User: How can a nanobody grip a surface where charged side chains, which are costly to strip of water, lie among leucines and prolines? My target is a site-specific integrase from Thermoleophilia.

Target sequence: MRHTGEHRHGWRLRAMIVVLWRAGLRIHEALALAEHDLDPRCGSLLVRNGKGGKRRELGMDEWGWEQLRPWLTARPELPGGKLFCIIDGPTRGRPWSSAAVRRECRRLAAQAGVRRRFAPHQLRTRTRSS

Starting nanobody: DVQLVESGGGLVHPGGSLRLSCAASGRTSLILVMGWFRQAPGKDREFVAAIVTEDGRTYYADSVQGRFTISRDNDKNSVYLQMNSLKPEDTAVYYCAADYLPRRPFGAEYFDYWGRGTQVTVSS

Computed backbone of the complex, before any changes:
Amino acid sequence: MRHTGEHRHGWRLRAMIVVLWRAGLRIHEALALAEHDLDPRCGSLLVRNGKGGKRRELGMDEWGWEQLRPWLTARPELPGGKLFCIIDGPTRGRPWSSAAVRRECRRLAAQAGVRRRFAPHQLRTRTRSS
Amino acid sequence: DVQLVESGGGLVHPGGSLRLSCAASGRTSLILVMGWFRQAPGKDREFVAAIVTEDGRTYYADSVQGRFTISRDNDKNSVYLQMNSLKPEDTAVYYCAADYLPRRPFGAEYFDYWGRGTQVTVSS
Repeated sequence: MRHTGEHRHGWRLRAMIVVLWRAGLRIHEALALAEHDLDPRCGSLLVRNGKGGKRRELGMDEWGWEQLRPWLTARPELPGGKLFCIIDGPTRGRPWSSAAVRRECRRLAAQAGVRRRFAPHQLRTRTRSS
Repeated sequence: DVQLVESGGGLVHPGGSLRLSCAASGRTSLILVMGWFRQAPGKDREFVAAIVTEDGRTYYADSVQGRFTISRDNDKNSVYLQMNSLKPEDTAVYYCAADYLPRRPFGAEYFDYWGRGTQVTVSS
């Protein structure tokens, strides 16, 4: 049975936003993740620091892992590689780029009219959520 | 943690049927794959069937394709293995397994959670 390809871009972007915001990764750290760097059992991600191959471990709560479920389910259907990869076309499976991530985040923010991805948690507590 | 409890094993004649059940409890919301493995005496644990919890895709070992059916209930806490046309070579301890990542191919080394097993014996 074929997947619904149009939803994959949304699932990928949601997963990216969650690891950036909820786990505290930088964009280049998220883009360097491989599937084997994920440990949902322990709630951790093994983050590559890039320079010198140094690594660090970050945590994410159960809510964060639940948000990743659709992308984590879809990812094995694409060619092997980094967790965040190109979905369509002749470069399918190759690493997603930081420029593309930033562009998609800006597009989402403009469409929604809010800065949800970049709003600090202290601003939400002060402005009182419904 | 996740706990898995199998039931439904037993003795059956060749050509018969059994339905295995596996109830999952604990932190089940993160499980993306559940499945069945089996181990015959003196052999390695081998893959039987798996179901991906998010979209319901199913996978089967060649030796059981067409005879066994894996399914999951609507509350997503239980998985079933309907075993039809049973043969003596299906005799084994059947283990329920679960994991957070639906890695392929489905090998025992990729599953973090296991039940205690239920014996299935196919004999005249």

Reply: In general, it must cover nonpolar atoms while giving buried charges a partner. The starting design has no reliably predicted placement on this target. All structures and binding outcomes here come from computation, not experiment. Numbering is sequential along each chain, rather than by an antibody scheme.

User: What do Ser29→Glu and Leu30→Arg do in the binder's CDR1 loop?

Reply: Predicted binding is reduced, so the starting design stays. A small polar residue and a hydrophobic one both become charged, but neither design docks reliably enough to show why that matters.

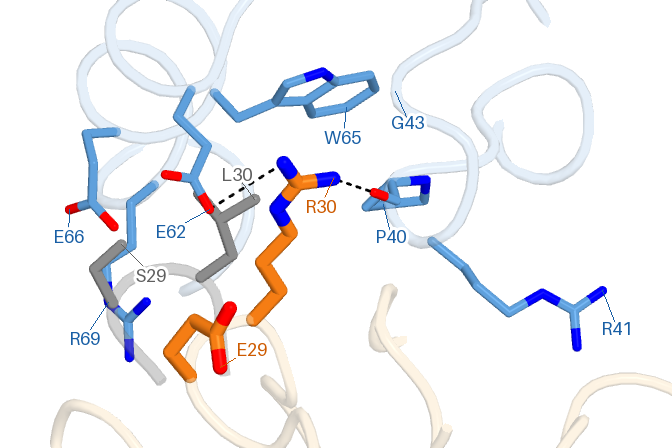
Ser29→Glu and Leu30→Arg near target Glu62, Trp65 and Glu66, with old side chains gray, new ones orange and target residues blue. Only one of the repeated predictions is pictured each time, with dashes for its possible hydrogen bonds; the discussion ignores those that don't recur across predictions.

User: And Glu54→Gln in CDR2?

Reply: This mutant ranks worse than the start. Glutamine keeps the size and removes the charge, though with placement uncertain, no particular contact can be blamed.

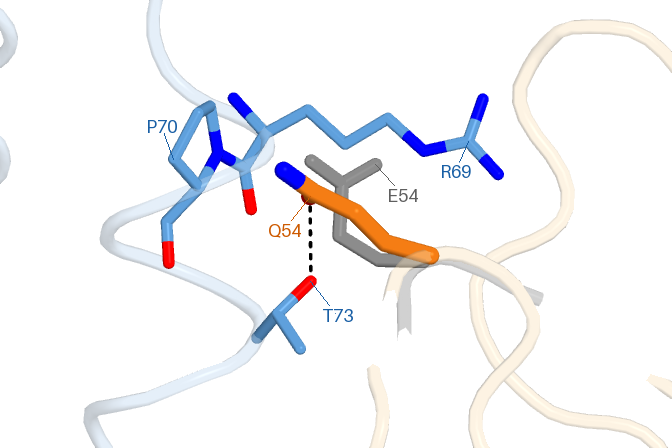
Glu54→Gln with target Arg69, Pro70 and Thr73.

User: What about Leu32→Tyr in CDR1 with Asp112→Glu in CDR3?

Reply: The calculation disfavors the pair. It adds an aromatic ring and lengthens an acid, and the binding orientation remains unresolved.

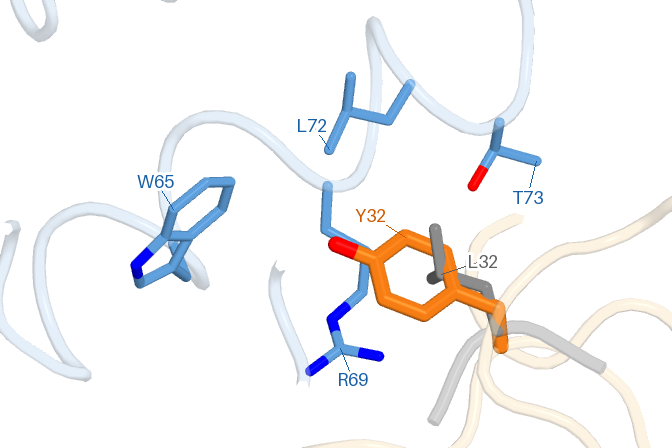
Leu32→Tyr with target Trp65, Arg69, Leu72 and Thr73.

User: And Leu32→Tyr alone?

Reply: It is predicted to be deleterious by itself. The ring may be too bulky here, although there is no dependable pose to check that against.

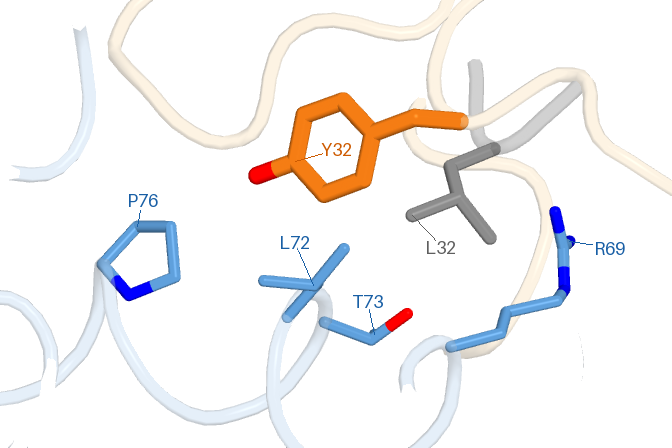
Leu32→Tyr with target Arg69, Leu72, Thr73 and Pro76.

User: How do Arg27→Asn and Leu32→Arg fare?

Reply: They rank worse than the start. Together they move a positive charge along CDR1 and remove a hydrophobic side chain, with the docking still uncertain.

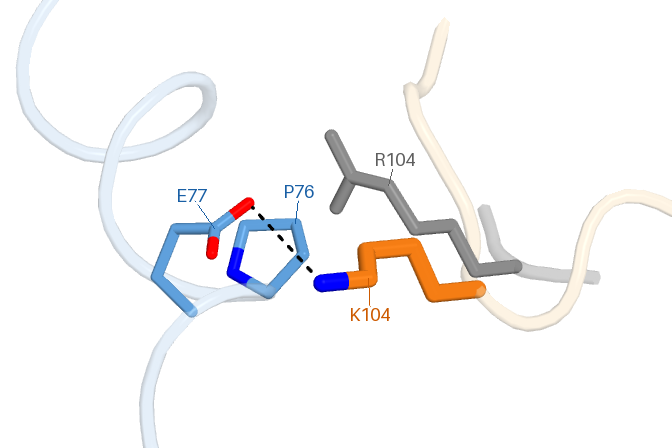
Arg104→Lys with target Pro76 and Glu77.

User: Where does Gly107→Arg in CDR3 lead?

Reply: Two CDR changes need separating before that one. Arg104→Lys, a single CDR3 mutant that precedes the Arg27→Asn and Leu32→Arg pair, is predicted to be neutral: it keeps the positive charge and also lacks a reliable pose. Neither mutant replaces the starting design.

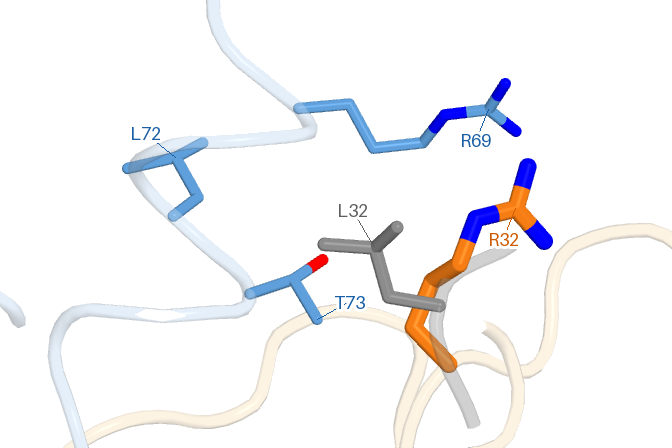
Leu32→Arg with target Arg69, Leu72 and Thr73.

User: So what does Gly107→Arg do to the starting design?

Reply: Predicted binding is greatly improved, making this the best design so far. The nanobody now has a credible placement, yet its Arg107 makes no persistent target contact. Replacing flexible glycine may restrict CDR3 to a useful shape, but that is an inference.

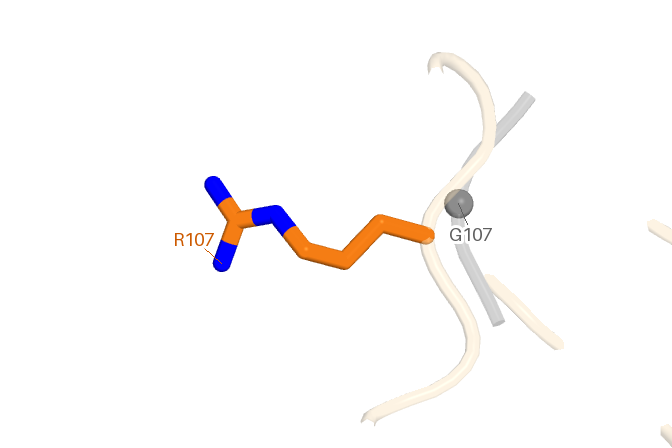
Gly107→Arg, with no target residue close enough to draw.

User: Building on that, what about Pro102→Ile in CDR3?

Reply: It is predicted to stabilize the complex and is kept. Proline only grazes target Leu72, Thr73 and Pro76, whereas isoleucine rests against Thr73 and Pro76. Better nonpolar packing seems to outweigh the loss of two links to target Glu77: a hydrogen bond from binder Tyr59 and a salt bridge from binder Arg104.

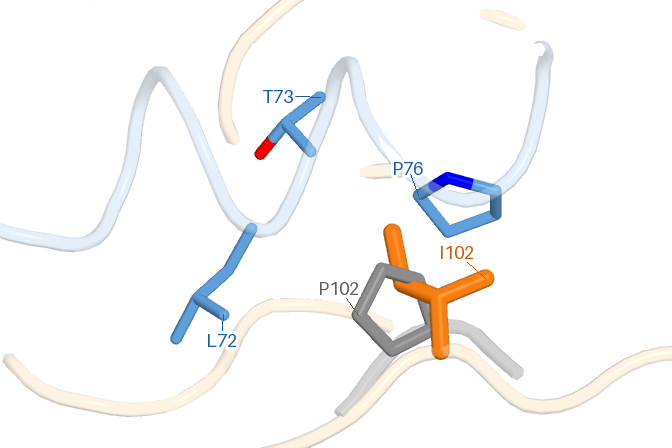
Pro102→Ile with target Leu72, Thr73 and Pro76.

User: And Thr58→Ile in CDR2 with Tyr110→Asn in CDR3?

Reply: The calculation favors this mutant, so both changes join the best design so far. Neither position consistently touches the target before or after. The contacts therefore don't explain the gain, and neither change can be credited alone.

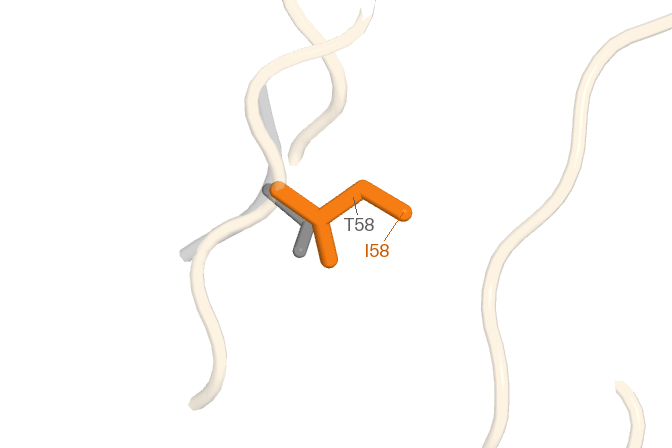
Thr58→Ile, with no target residue close enough to draw.

User: What happens with Val52→Ala in CDR2 and Tyr100→His in CDR3?

Reply: Predicted binding is essentially unchanged, and the pair is not kept. Alanine skims target Thr73 as valine does, and histidine takes over tyrosine's packing against target Pro40 and Arg41. Elsewhere, binder Glu54 gains packing with target Arg69 and binder Arg104 forms a salt bridge to target Glu77, while binder Arg57 nears the like-charged target Arg8. These effects may cancel.

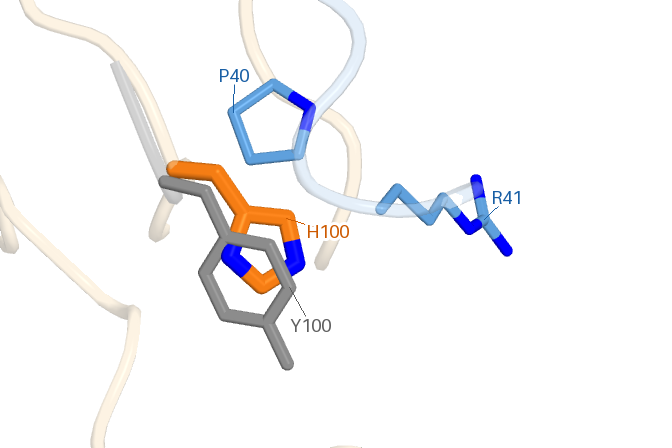
Tyr100→His with target Pro40 and Arg41.

User: How about Tyr100→Trp?

Reply: That ranks far worse than the best design so far. Tyrosine lies against target Pro40 and Arg41, while tryptophan covers Leu38, Asp39 and Pro40 and leaves Arg41. Since histidine preserves the original contacts and is tolerated in its mutant, this target loop may suit a single ring better than a fused one.

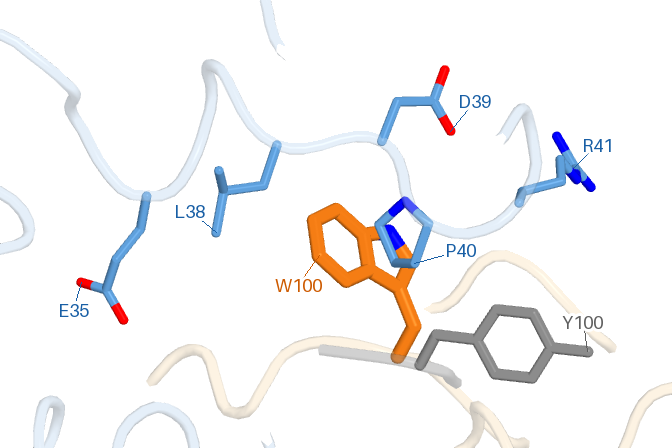
Tyr100→Trp with target Leu38, Asp39, Pro40 and Arg41.

User: What do Asp55→Leu and Arg57→Thr do in CDR2?

Reply: They are predicted to destabilize the complex severely. Leucine removes an acid near target Glu77 and meets target Trp11, Thr73 and Ala74, while binder Leu32 and Val52 also settle against Thr73. However, threonine offers only a hydrogen bond to Glu77, where arginine provides packing, a salt bridge and a hydrogen bond to the Thr73 backbone. Binder Tyr113 also leaves target Arg41. Losing arginine plausibly dominates, but this mutant doesn't isolate it.

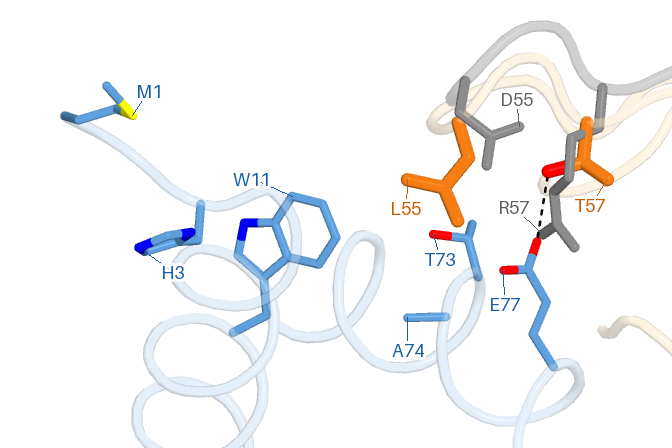
Asp55→Leu and Arg57→Thr with target Trp11, Thr73, Ala74 and Glu77.

User: And Thr53→Tyr in the same loop?

Reply: It is predicted to be neutral and is not carried forward. Threonine's hydrogen bond to target Arg69 gives way to a glancing contact, perhaps offset by new packing between binder Glu54 and that arginine.

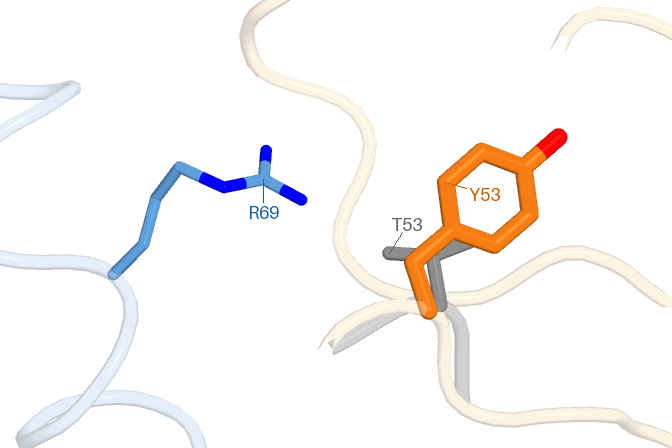
Thr53→Tyr with target Arg69.

User: What about Leu101→Lys with Tyr113→Leu in CDR3?

Reply: The mutant ranks about the same, so neither change is adopted. Lysine keeps leucine's contact with target Leu38, gives up Pro40, and hydrogen bonds to the target backbone at Glu35 and Leu38. Those bonds may compensate for binder position 113 losing its contact with target Arg41.

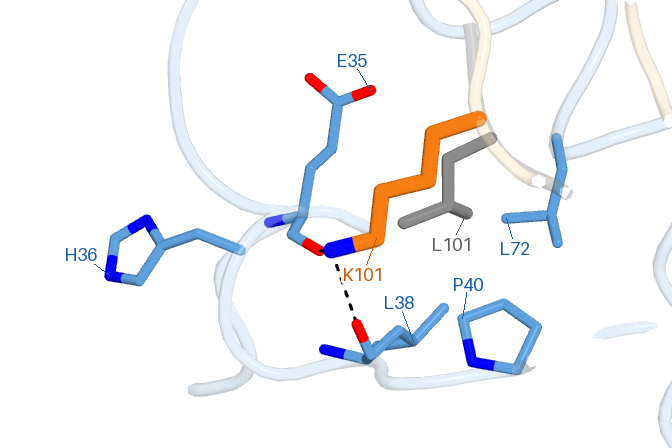
Leu101→Lys with target Glu35, Leu38 and Pro40.

User: What does Ile102→Pro do in this background?

Reply: Predicted binding is sharply reduced. Packing against target Thr73 and Pro76 fades to a light touch, and binder Ser29 and Leu30 lose their contacts with target Glu66. This supports isoleucine here and suggests that it helps seat CDR1 too.

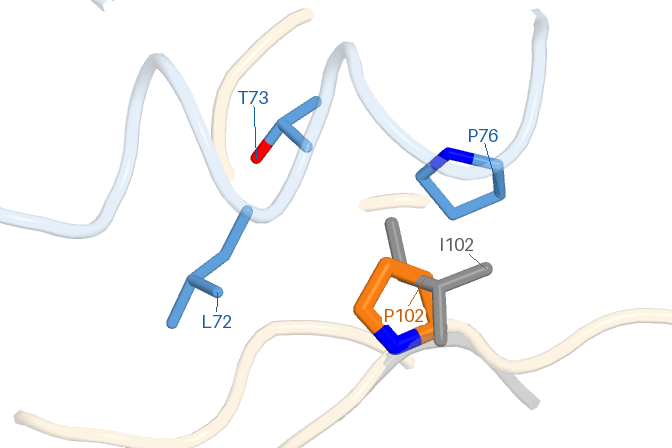
Ile102→Pro with target Leu72, Thr73 and Pro76.

User: And Ile31→Ser in CDR1?

Reply: The calculation strongly disfavors it. The backbone hydrogen bond to target Arg69 survives, but neighboring binder Leu30 loses its packing against target Trp65 and Glu66. The isoleucine side chain may brace the loop so that its neighbor reaches the helix.

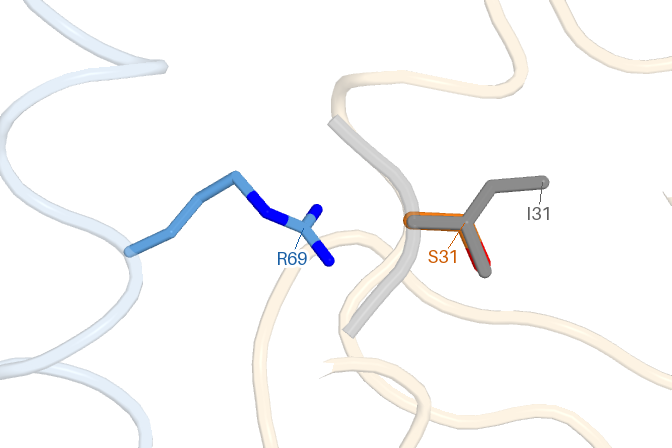
Ile31→Ser with target Arg69.

User: How does Leu32→Ile fare?

Reply: It is predicted to be highly deleterious. Packing shifts from target Arg69 and Leu72 to Leu72 and Thr73. Binder Arg57 gains packing with Thr73, but binder Ser29 loses its hydrogen bond to target Glu66. Isoleucine branches closer to the backbone, so leucine's shape probably matters beyond its hydrophobicity, consistent with the earlier tyrosine and arginine mutants.

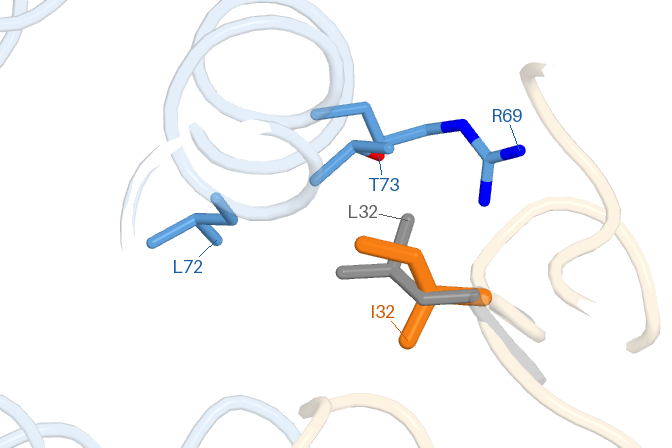
Leu32→Ile with target Arg69, Leu72 and Thr73.

User: Which design is best overall?

Reply: The one carrying Thr58→Ile, Pro102→Ile, Gly107→Arg and Tyr110→Asn. It ranks far better than the start and has a confidently predicted interface.

Final sequence: DVQLVESGGGLVHPGGSLRLSCAASGRTSLILVMGWFRQAPGKDREFVAAIVTEDGRIYYADSVQGRFTISRDNDKNSVYLQMNSLKPEDTAVYYCAADYLIRRPFRAENFDYWGRGTQVTVSS

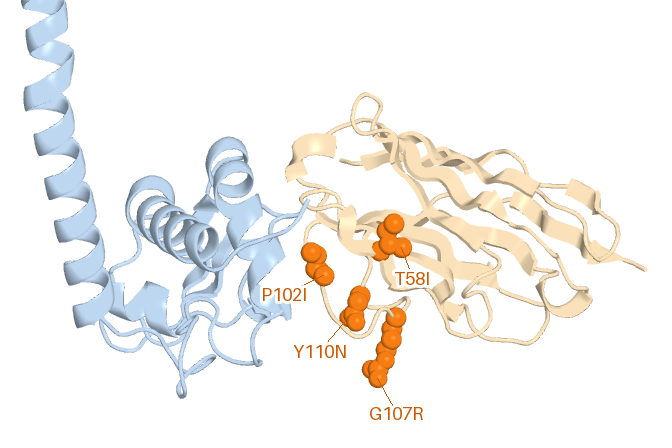
The whole final complex, with the target pale blue, the binder pale orange and side chains that differ from the start as orange spheres.

User: What does this target want from a binder?

Reply: The predictions favor closely fitted nonpolar side chains flanked by complementary charges. In CDR1, Leu30 and Leu32 lie along the target helix from Glu62 to Leu72, Ser29 supplies hydrogen bonds, and Ile31 appears to support the loop. In CDR2, acidic Glu54 pairs with target Arg69 and basic Arg57 with target Glu77. In CDR3, Ile102 covers target Thr73 and Pro76, while Leu101 and a single ring at position 100 meet the target loop around Pro40. Away from direct contact, the calculation favors binder Arg107, and Ile58 together with Asn110.

The predictions argue against serine at binder position 31, isoleucine or tyrosine at 32, tryptophan at 100 and proline at 102. They also disfavor trading the charged residues at 55 and 57 for leucine and threonine, despite the added nonpolar contact.